# Designing a nanobody against a DUF5018 domain protein

The target is a DUF5018 domain-containing protein from Dysgonomonas.

Target sequence: MKKLIYTIFILAGCILLNNCSTPDDDIDADLALNQADKITRFRVYKNINEFYDATISHDDTTIVLSLPANMGLDKLQPEVIVSENAKVSPSSGAIQSFITPPVIYKVVAQDGTHIREYKVTVNNNLN

Starting nanobody (numbered sequentially along the chain): EVQLVESGGGLVRAGGSLRLSCAASLRSLLLVSAAIGWFRQDPGKEREFVAAIVLGIGLTSYPDSVKGRFTISKDNARNAVYLQMNNLKPEDTAVYYCAVDLLRRSGSTEYDYWGQGTQVTVSS

Co-folded model of the target and the binder:
């Protein structure tokens, strides 16, 4: 009972008690949620050793990927890397069609309030 | 820096199975952009690609010589990658190495870090 009550009151009670020494200022840093909502990699693999990285513009929220002419655009499985603790939809590795641009990728930051939508265009014009 | 440790090698009869493990020392196998590969080598010969997995999306690749017999998988709970080798043949005898590619670039086939290797011997 004392340890459980003490643990609960350390998290909430340090505000109420004022003179308790908090053992870890990193608790406040851990509660500061990341606002970053960026895609940092958009990649399509032809095979494990051959892949193509997109050009990403964060300011106008566009992504452009060029693939070789012999790759179809109907069922691609992009690897999508986002800001730490952010989430992306569609998820990384989800099968998507890029025949009709743009395809929207939505990133939600860890804080749940910062959101960025990327317009993705994939073509197969790379020589 | 990444340290890789292979285990699970040994002696087995033809037609048997072995499961190799590649464990990373701390901080590395959960990298979403990394790929893990298995390679094998006889003394005096070039290394042969055996299997690979892109950790973030689960994409796997195998050469025809092992396709259908070997399966690469990951276990995030154990921070490990496995190579399940079934229906082993004497020609599968080799030292098996795992390797990691942390900084993957288009057109690159090179892996950044390599394990020490584990011996697999398949007797007829």
């Amino acid at each position: 009972m004392k340890k459980l009550i003490y643990t609960i009151f350390i998290l909430a009670g340090c505000i109420l008690l004022n003179n308790c020494s908090t053992p870890d200022d990193d608790i406040d840093a851990d509660l500061a949620l990341n606002q970053a909502d960026k895609i940092t990699r958009f990649r399509v693999y032809k095979n494990i050793n051959e892949f193509y990285d997109a050009t990403i513009s964060h300011d106008d929220t566009t992504i452009v990927l060029s693939l070789p002419a012999n790759m179809g655009l109907d069922k691609l499985q992009p690897e999508v890397i986002v800001s730490e603790n952010a989430k992306v939809s569609p998820s990384s590795g989800a099968i998507q069609s890029f025949i009709t641009p743009p395809v929207i990728y939505k990133v939600v930051a860890q804080d749940g309030t910062h959101i960025r939508e990327y317009k993705v265009t994939v073509n197969n014009n790379l020589n | 820096e990444v340290q890789l440790v292979e285990s699970g090698g040994g002696l087995v009869r033809a037609g048997g199975s072995l499961r190799l493990s590649c464990a990373a020392s701390l901080r590395s196998l959960l990298l979403v952009s990394a790929a893990i590969g298995w390679f094998r080598q006889d003394p005096g010969k070039e290394r042969e690609f055996v299997a690979a997995i892109v950790l973030g999306i689960g994409l796997t690749s195998y050469p025809d010589s092992v396709k259908g017999r070997f399966t690469i998988s990951k276990d995030n709970a154990r921070n490990a990658v496995y190579l399940q080798m079934n229906n082993l043949k004497p020609e599968d005898t080799a030292v098996y190495y795992c390797a990691v590619d942390l900084l993957r670039r288009s057109g690159s086939t090179e892996y950044d870090y390599w394990g020490q290797g584990t011996q697999v011997t398949v007797s007829s």

The structures and effects described here are computed by a structural model and have not been verified by experiment.

Trial 1. R to I at position 104, in the binder's CDR3, is a predicted loss for binding. The arginine packs against target F51 and hydrogen-bonds to the backbone of target I48, though it sits near the like charge of target R43. The variant has no reliable pose. Isoleucine may be too greasy or too stiff for this partly polar site.

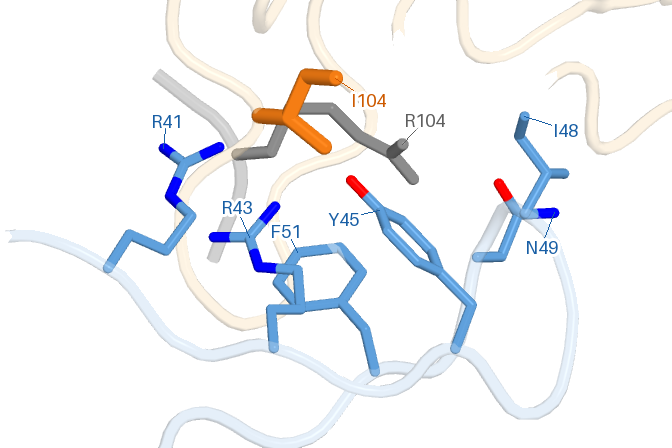
R to I at position 104 near target R43, I48 and F51, with the old side chain gray, the new one orange and target residues blue. In every panel, a dashed line is a polar contact in that particular model; the text goes by what most predictions agree on, which may be fewer bonds.

Trial 2. In this binder, S to N at position 33, L to I at position 59 and G to D at position 107 are together predicted to reduce binding sharply. In the incumbent, the best design so far, S33 in CDR1 grazes target R41 and E79, L59 in CDR2 rests on target Y45, and G107 in CDR3 brushes target N49. The model cannot place the variant with confidence, and no single swap can be blamed.

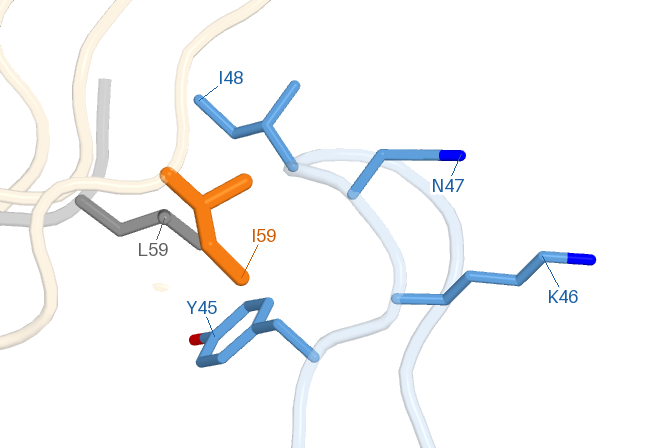
L to I at position 59, beside target Y45, N47 and I48.

Trial 3. Versus the incumbent, a binder with L to E at position 59 is predicted to bind far worse. Leucine offers target Y45 a nonpolar surface, while glutamate brings a charge that is costly to bury. That mismatch may be why no dependable pose emerges.

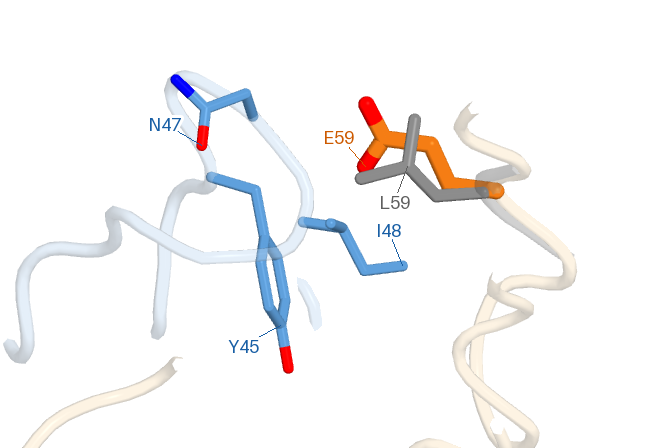
L to E at position 59, overlaid on the earlier pose near target Y45, N47 and I48.

Trial 4. Combining L to E at position 59, S to E at position 61 and R to K at position 105 is a large predicted loss. The original binder residues lie against target Y45, against I48 and just within reach of F51, respectively. The pose is again uncertain. Since E59 is damaging alone, this says little about the other swaps.

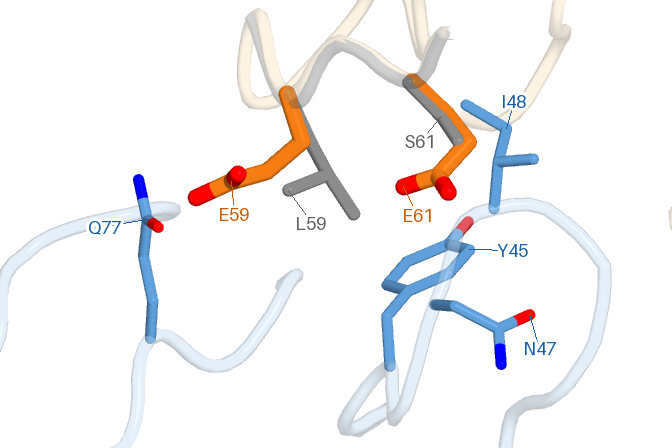
L to E at position 59 and S to E at position 61, overlaid on the earlier pose near target Y45, I48 and Q77.

Trial 5. In this binder, I to L at position 57 is expected to reduce binding. The CDR2 isoleucine fits against target Y45, E79 and G93, whereas the leucine variant finds no convincing pose. The two side chains are isomers, so the site probably cares where the chain branches.

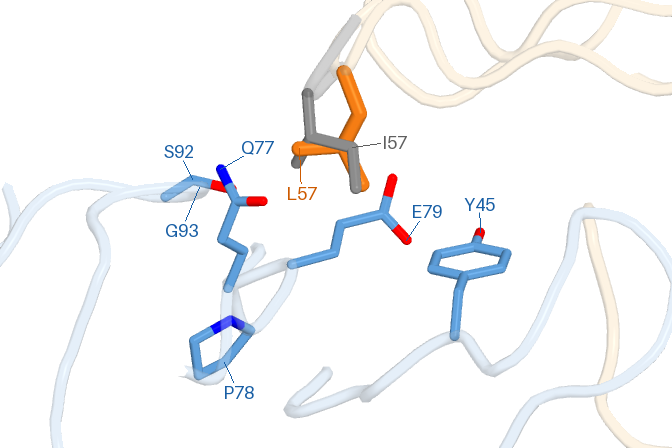
I to L at position 57, among target Y45, E79 and G93.

Trial 6. Versus the incumbent, a binder with L to K at position 30, G to N at position 56 and S to P at position 106 is predicted to bind far better. Position 30 makes no lasting contact in either form. Binder G56 only skims target E79, but asparagine packs against E79 and I81 and hydrogen-bonds to S92. Binder P106 gives up serine's hydrogen bond to the backbone of target F51 but still packs on that residue, and may stiffen CDR3. The credit cannot be divided, and all three swaps carry forward.

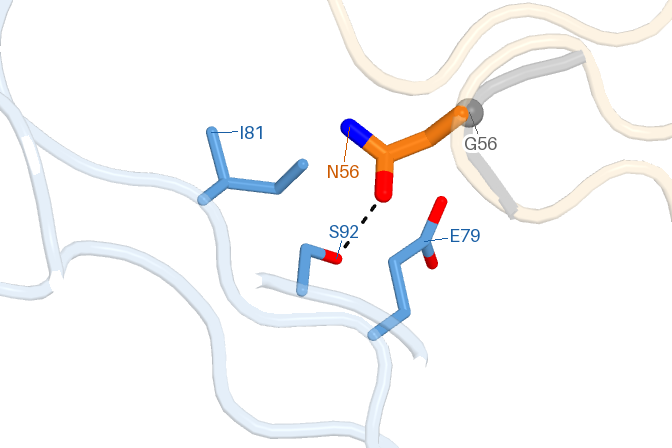
G to N at position 56, with target E79, I81 and S92.

Trial 7. Combining V to F at position 32, L to Y at position 59 and P to I at position 106 is a large modelled loss. In the incumbent, V32 grazes target I81, L59 packs against Y45 and I48, and P106 lies on F51. Every replacement is bulkier, so crowding could explain the lack of a trustworthy pose, but the culprit is unknown.

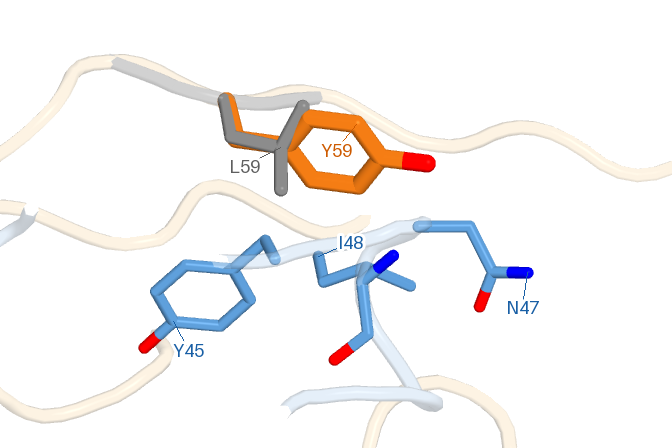
L to Y at position 59, overlaid on the earlier pose near target Y45, N47 and I48.

Trial 8. In this binder, V to I at position 32 leaves predicted binding about the same. Valine makes only glancing contact with target I81, and isoleucine makes no consistent contact at all. This CDR1 side chain appears peripheral, and the incumbent keeps valine.

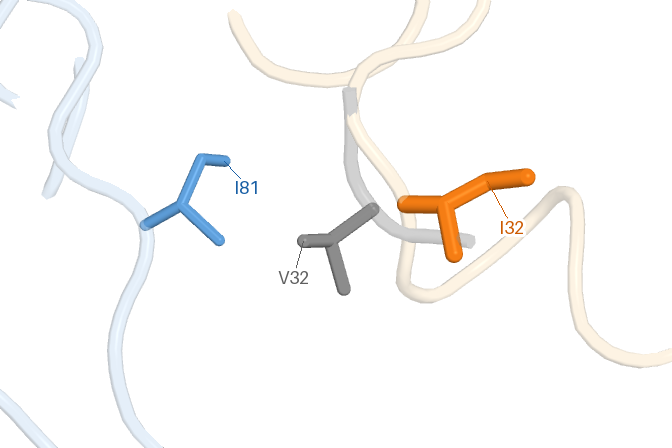
V to I at position 32, near target I81.

Trial 9. Versus the incumbent, a binder with R to Q at position 104 is predicted to bind better. Glutamine holds no steady contact, giving up the backbone-mediated hydrogen bonds to target R43 and I48, but it also removes the positive charge beside R43. Elsewhere, binder L59 reaches target N47, and binder G107 forms a backbone-to-backbone hydrogen bond with target N49. Relief of repulsion may help, but isoleucine also removed the charge and fared worse in the starting design, so polarity or flexibility probably matters too. Q104 joins the incumbent.

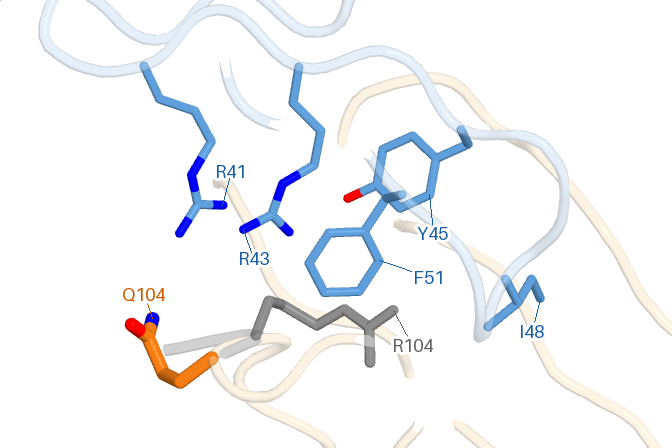
R to Q at position 104, near target R43, I48 and F51.

Trial 10. L to F at position 59 is a predicted loss for binding. Leucine touches target Y45, N47 and I48, and phenylalanine keeps only the first two. Nearby, binder A52 replaces V54 against target I48, and binder N56 moves its hydrogen bond from target S92 to E79. The larger ring seems to shift how CDR2 sits.

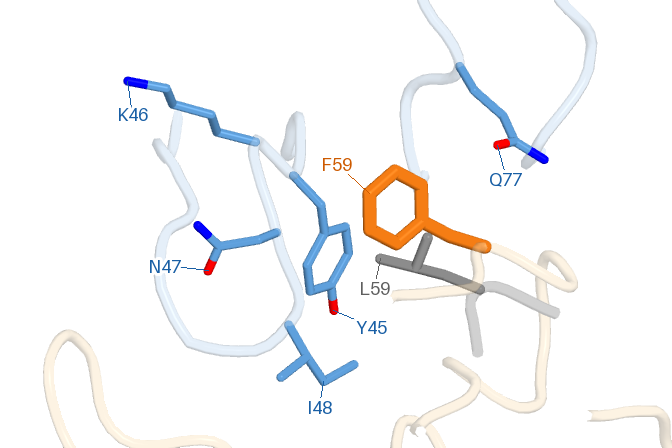
L to F at position 59, against target Y45, N47 and I48.

Trial 11. In this binder, R to Q at position 105 is predicted to reduce binding. Both side chains merely brush target F51, so direct contact does not explain the result. Binder N56 gains packing on target I81, but binder G107 loses its backbone bond to target N49, hinting that arginine helps to position CDR3.

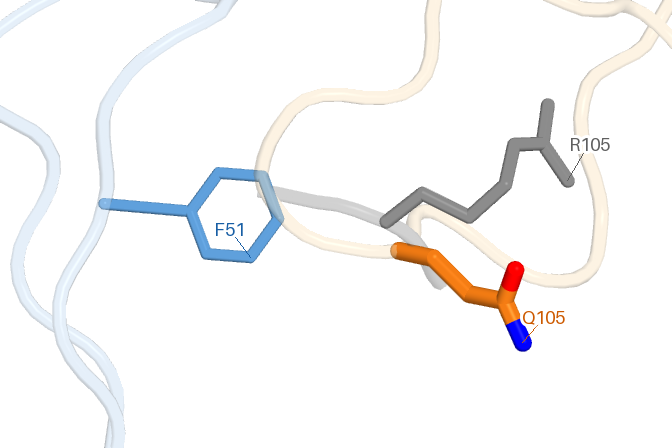
R to Q at position 105, near target F51.

Trial 12. Versus the incumbent, a binder with S to V at position 33 is expected to bind far worse. The serine now hydrogen-bonds to target R41 and packs against I81, while the valine variant has no credible pose. Valine lacks the hydroxyl and adds bulk, probably a poor match for the charged surroundings.

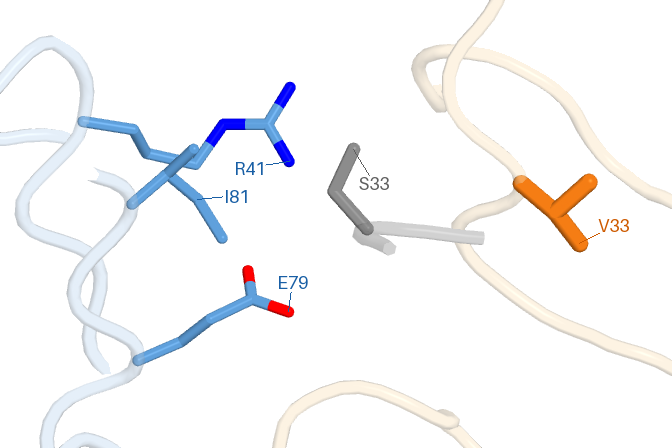
S to V at position 33, overlaid on the earlier pose near target R41, E79 and I81.

Trial 13. N to R at position 56 is a large predicted loss. Asparagine packs against target E79 and hydrogen-bonds to S92. Arginine drops that bond but forms a salt bridge with E79 and reaches I81. Meanwhile, binder S33 slips off target I81 and binder L59 off I48. The contacts do not fully explain so large a fall, though the long side chain may unsettle its neighbours.

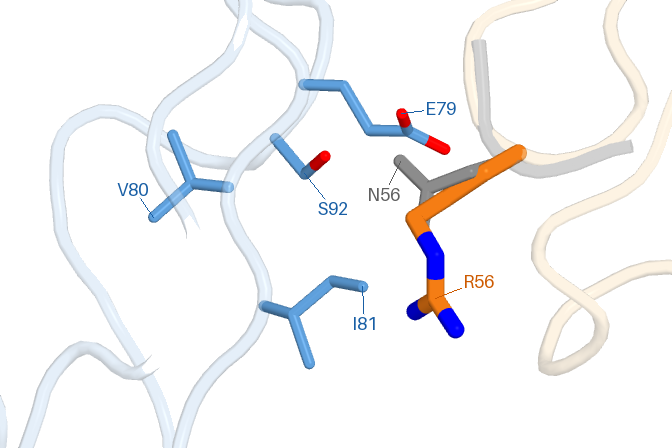
N to R at position 56, with target E79, I81 and S92.

Trial 14. In this binder, L to G at position 103 is modelled to reduce binding greatly. The CDR3 leucine packs against target Y45 and F51 while its backbone hydrogen-bonds to R43. Glycine keeps that bond and adds one to R41, but leaves both aromatic residues without its packing. The binder's L59 and G107 also lose target N47 and N49, respectively. Leucine appears to be a hydrophobic anchor that backbone bonds cannot replace.

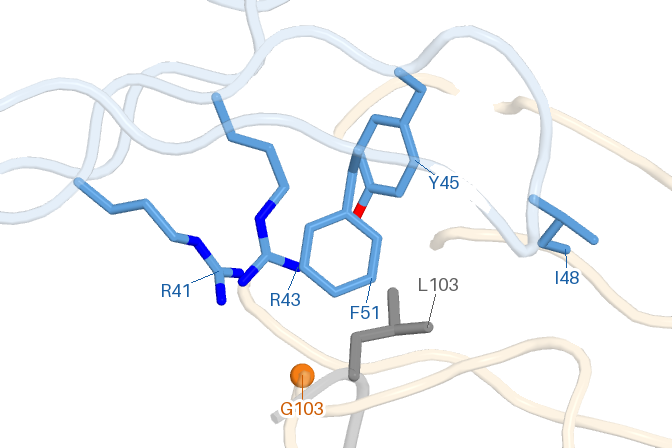
L to G at position 103, near target R41, R43, Y45 and F51.

Trial 15. Versus the incumbent, a binder with L to G at position 31 is predicted to bind better. This leucine has no persistent target contact, and glycine only grazes target I81. Around it, binder K30 gains a hydrogen bond to target N85, and binder S33 and N56 both gain bonds to target E79, while letting go of I81 and S92, respectively. Glycine may free CDR1 to settle into this polar network. G31 carries forward.

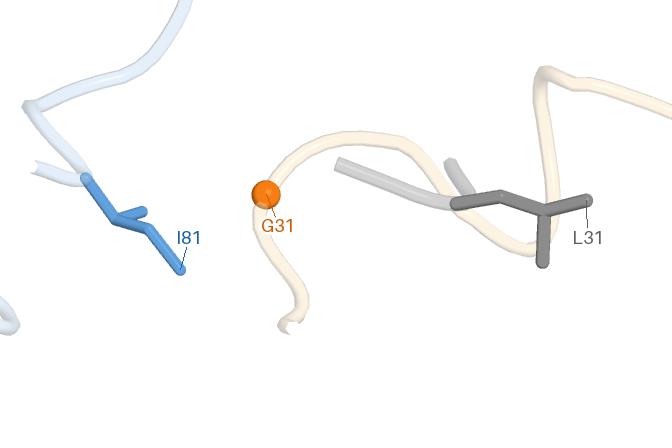
L to G at position 31 near target I81, with the old binder overlaid on the new pose.

Trial 16. L to F at position 59, now in the G31 incumbent, is a predicted loss for binding. This time phenylalanine keeps all of leucine's partners, target Y45, N47 and I48. However, binder K30 loses its bond to target N85, and binder A52 again replaces V54 against I48. Both phenylalanine variants suggest that the ring disturbs the surrounding fit.

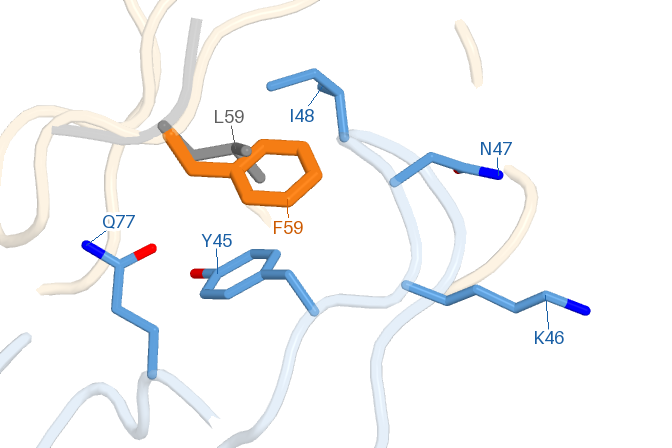
L to F at position 59 in the G31 design, against target Y45, N47 and I48.

Trial 17. In this binder, I to V at position 57 does not appreciably alter predicted binding. Valine keeps the packing on target Y45 and E79 but loses contact with Q77 and G93, including a backbone hydrogen bond to Q77. Given leucine's poorer showing, the branching near the backbone shared by isoleucine and valine may matter more than reach. The incumbent keeps isoleucine.

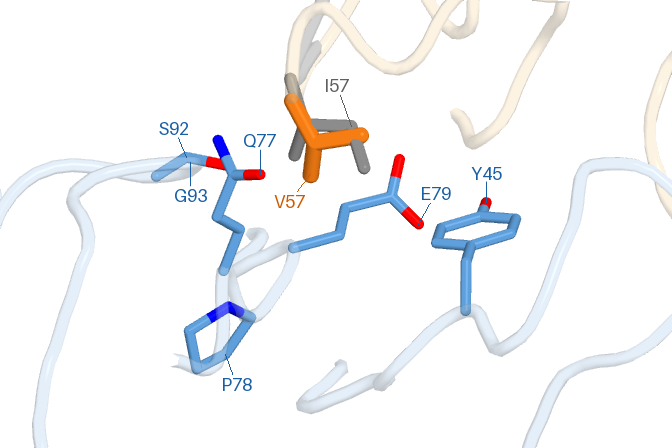
I to V at position 57, among target Y45, Q77, E79 and G93.

The best design is the one from trial 15, carrying K30, G31, N56, Q104 and P106. Its interface is modelled with confidence, and it is predicted to bind far better than the starting nanobody.

Final sequence: EVQLVESGGGLVRAGGSLRLSCAASLRSLKGVSAAIGWFRQDPGKEREFVAAIVLNIGLTSYPDSVKGRFTISKDNARNAVYLQMNNLKPEDTAVYYCAVDLLQRPGSTEYDYWGQGTQVTVSS

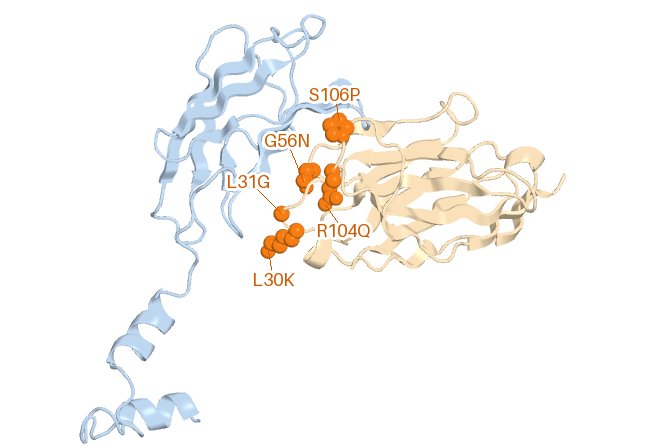
The final complex, with the target pale blue, the binder pale orange and the side chains that differ from the start as orange spheres.

The predictions favor a binder that covers target Y45, I48 and F51 with well-fitted aliphatic side chains: leucine at binder positions 59 and 103, and isoleucine or valine at 57, alongside V54, S61 and P106. Around target R41 and E79 they favor compact hydrogen-bonding residues, serine at binder position 33 and asparagine at 56, with binder K30 reaching target N85. They also favor glycine at 31, neutral but polar glutamine at 104, and arginine at 105, in a CDR3 whose backbone bonds to target R43 and N49. They argue against an acidic or aromatic residue at binder position 59, leucine at 57, valine at 33, arginine at 56, isoleucine at 104, and removing the side chain at 103.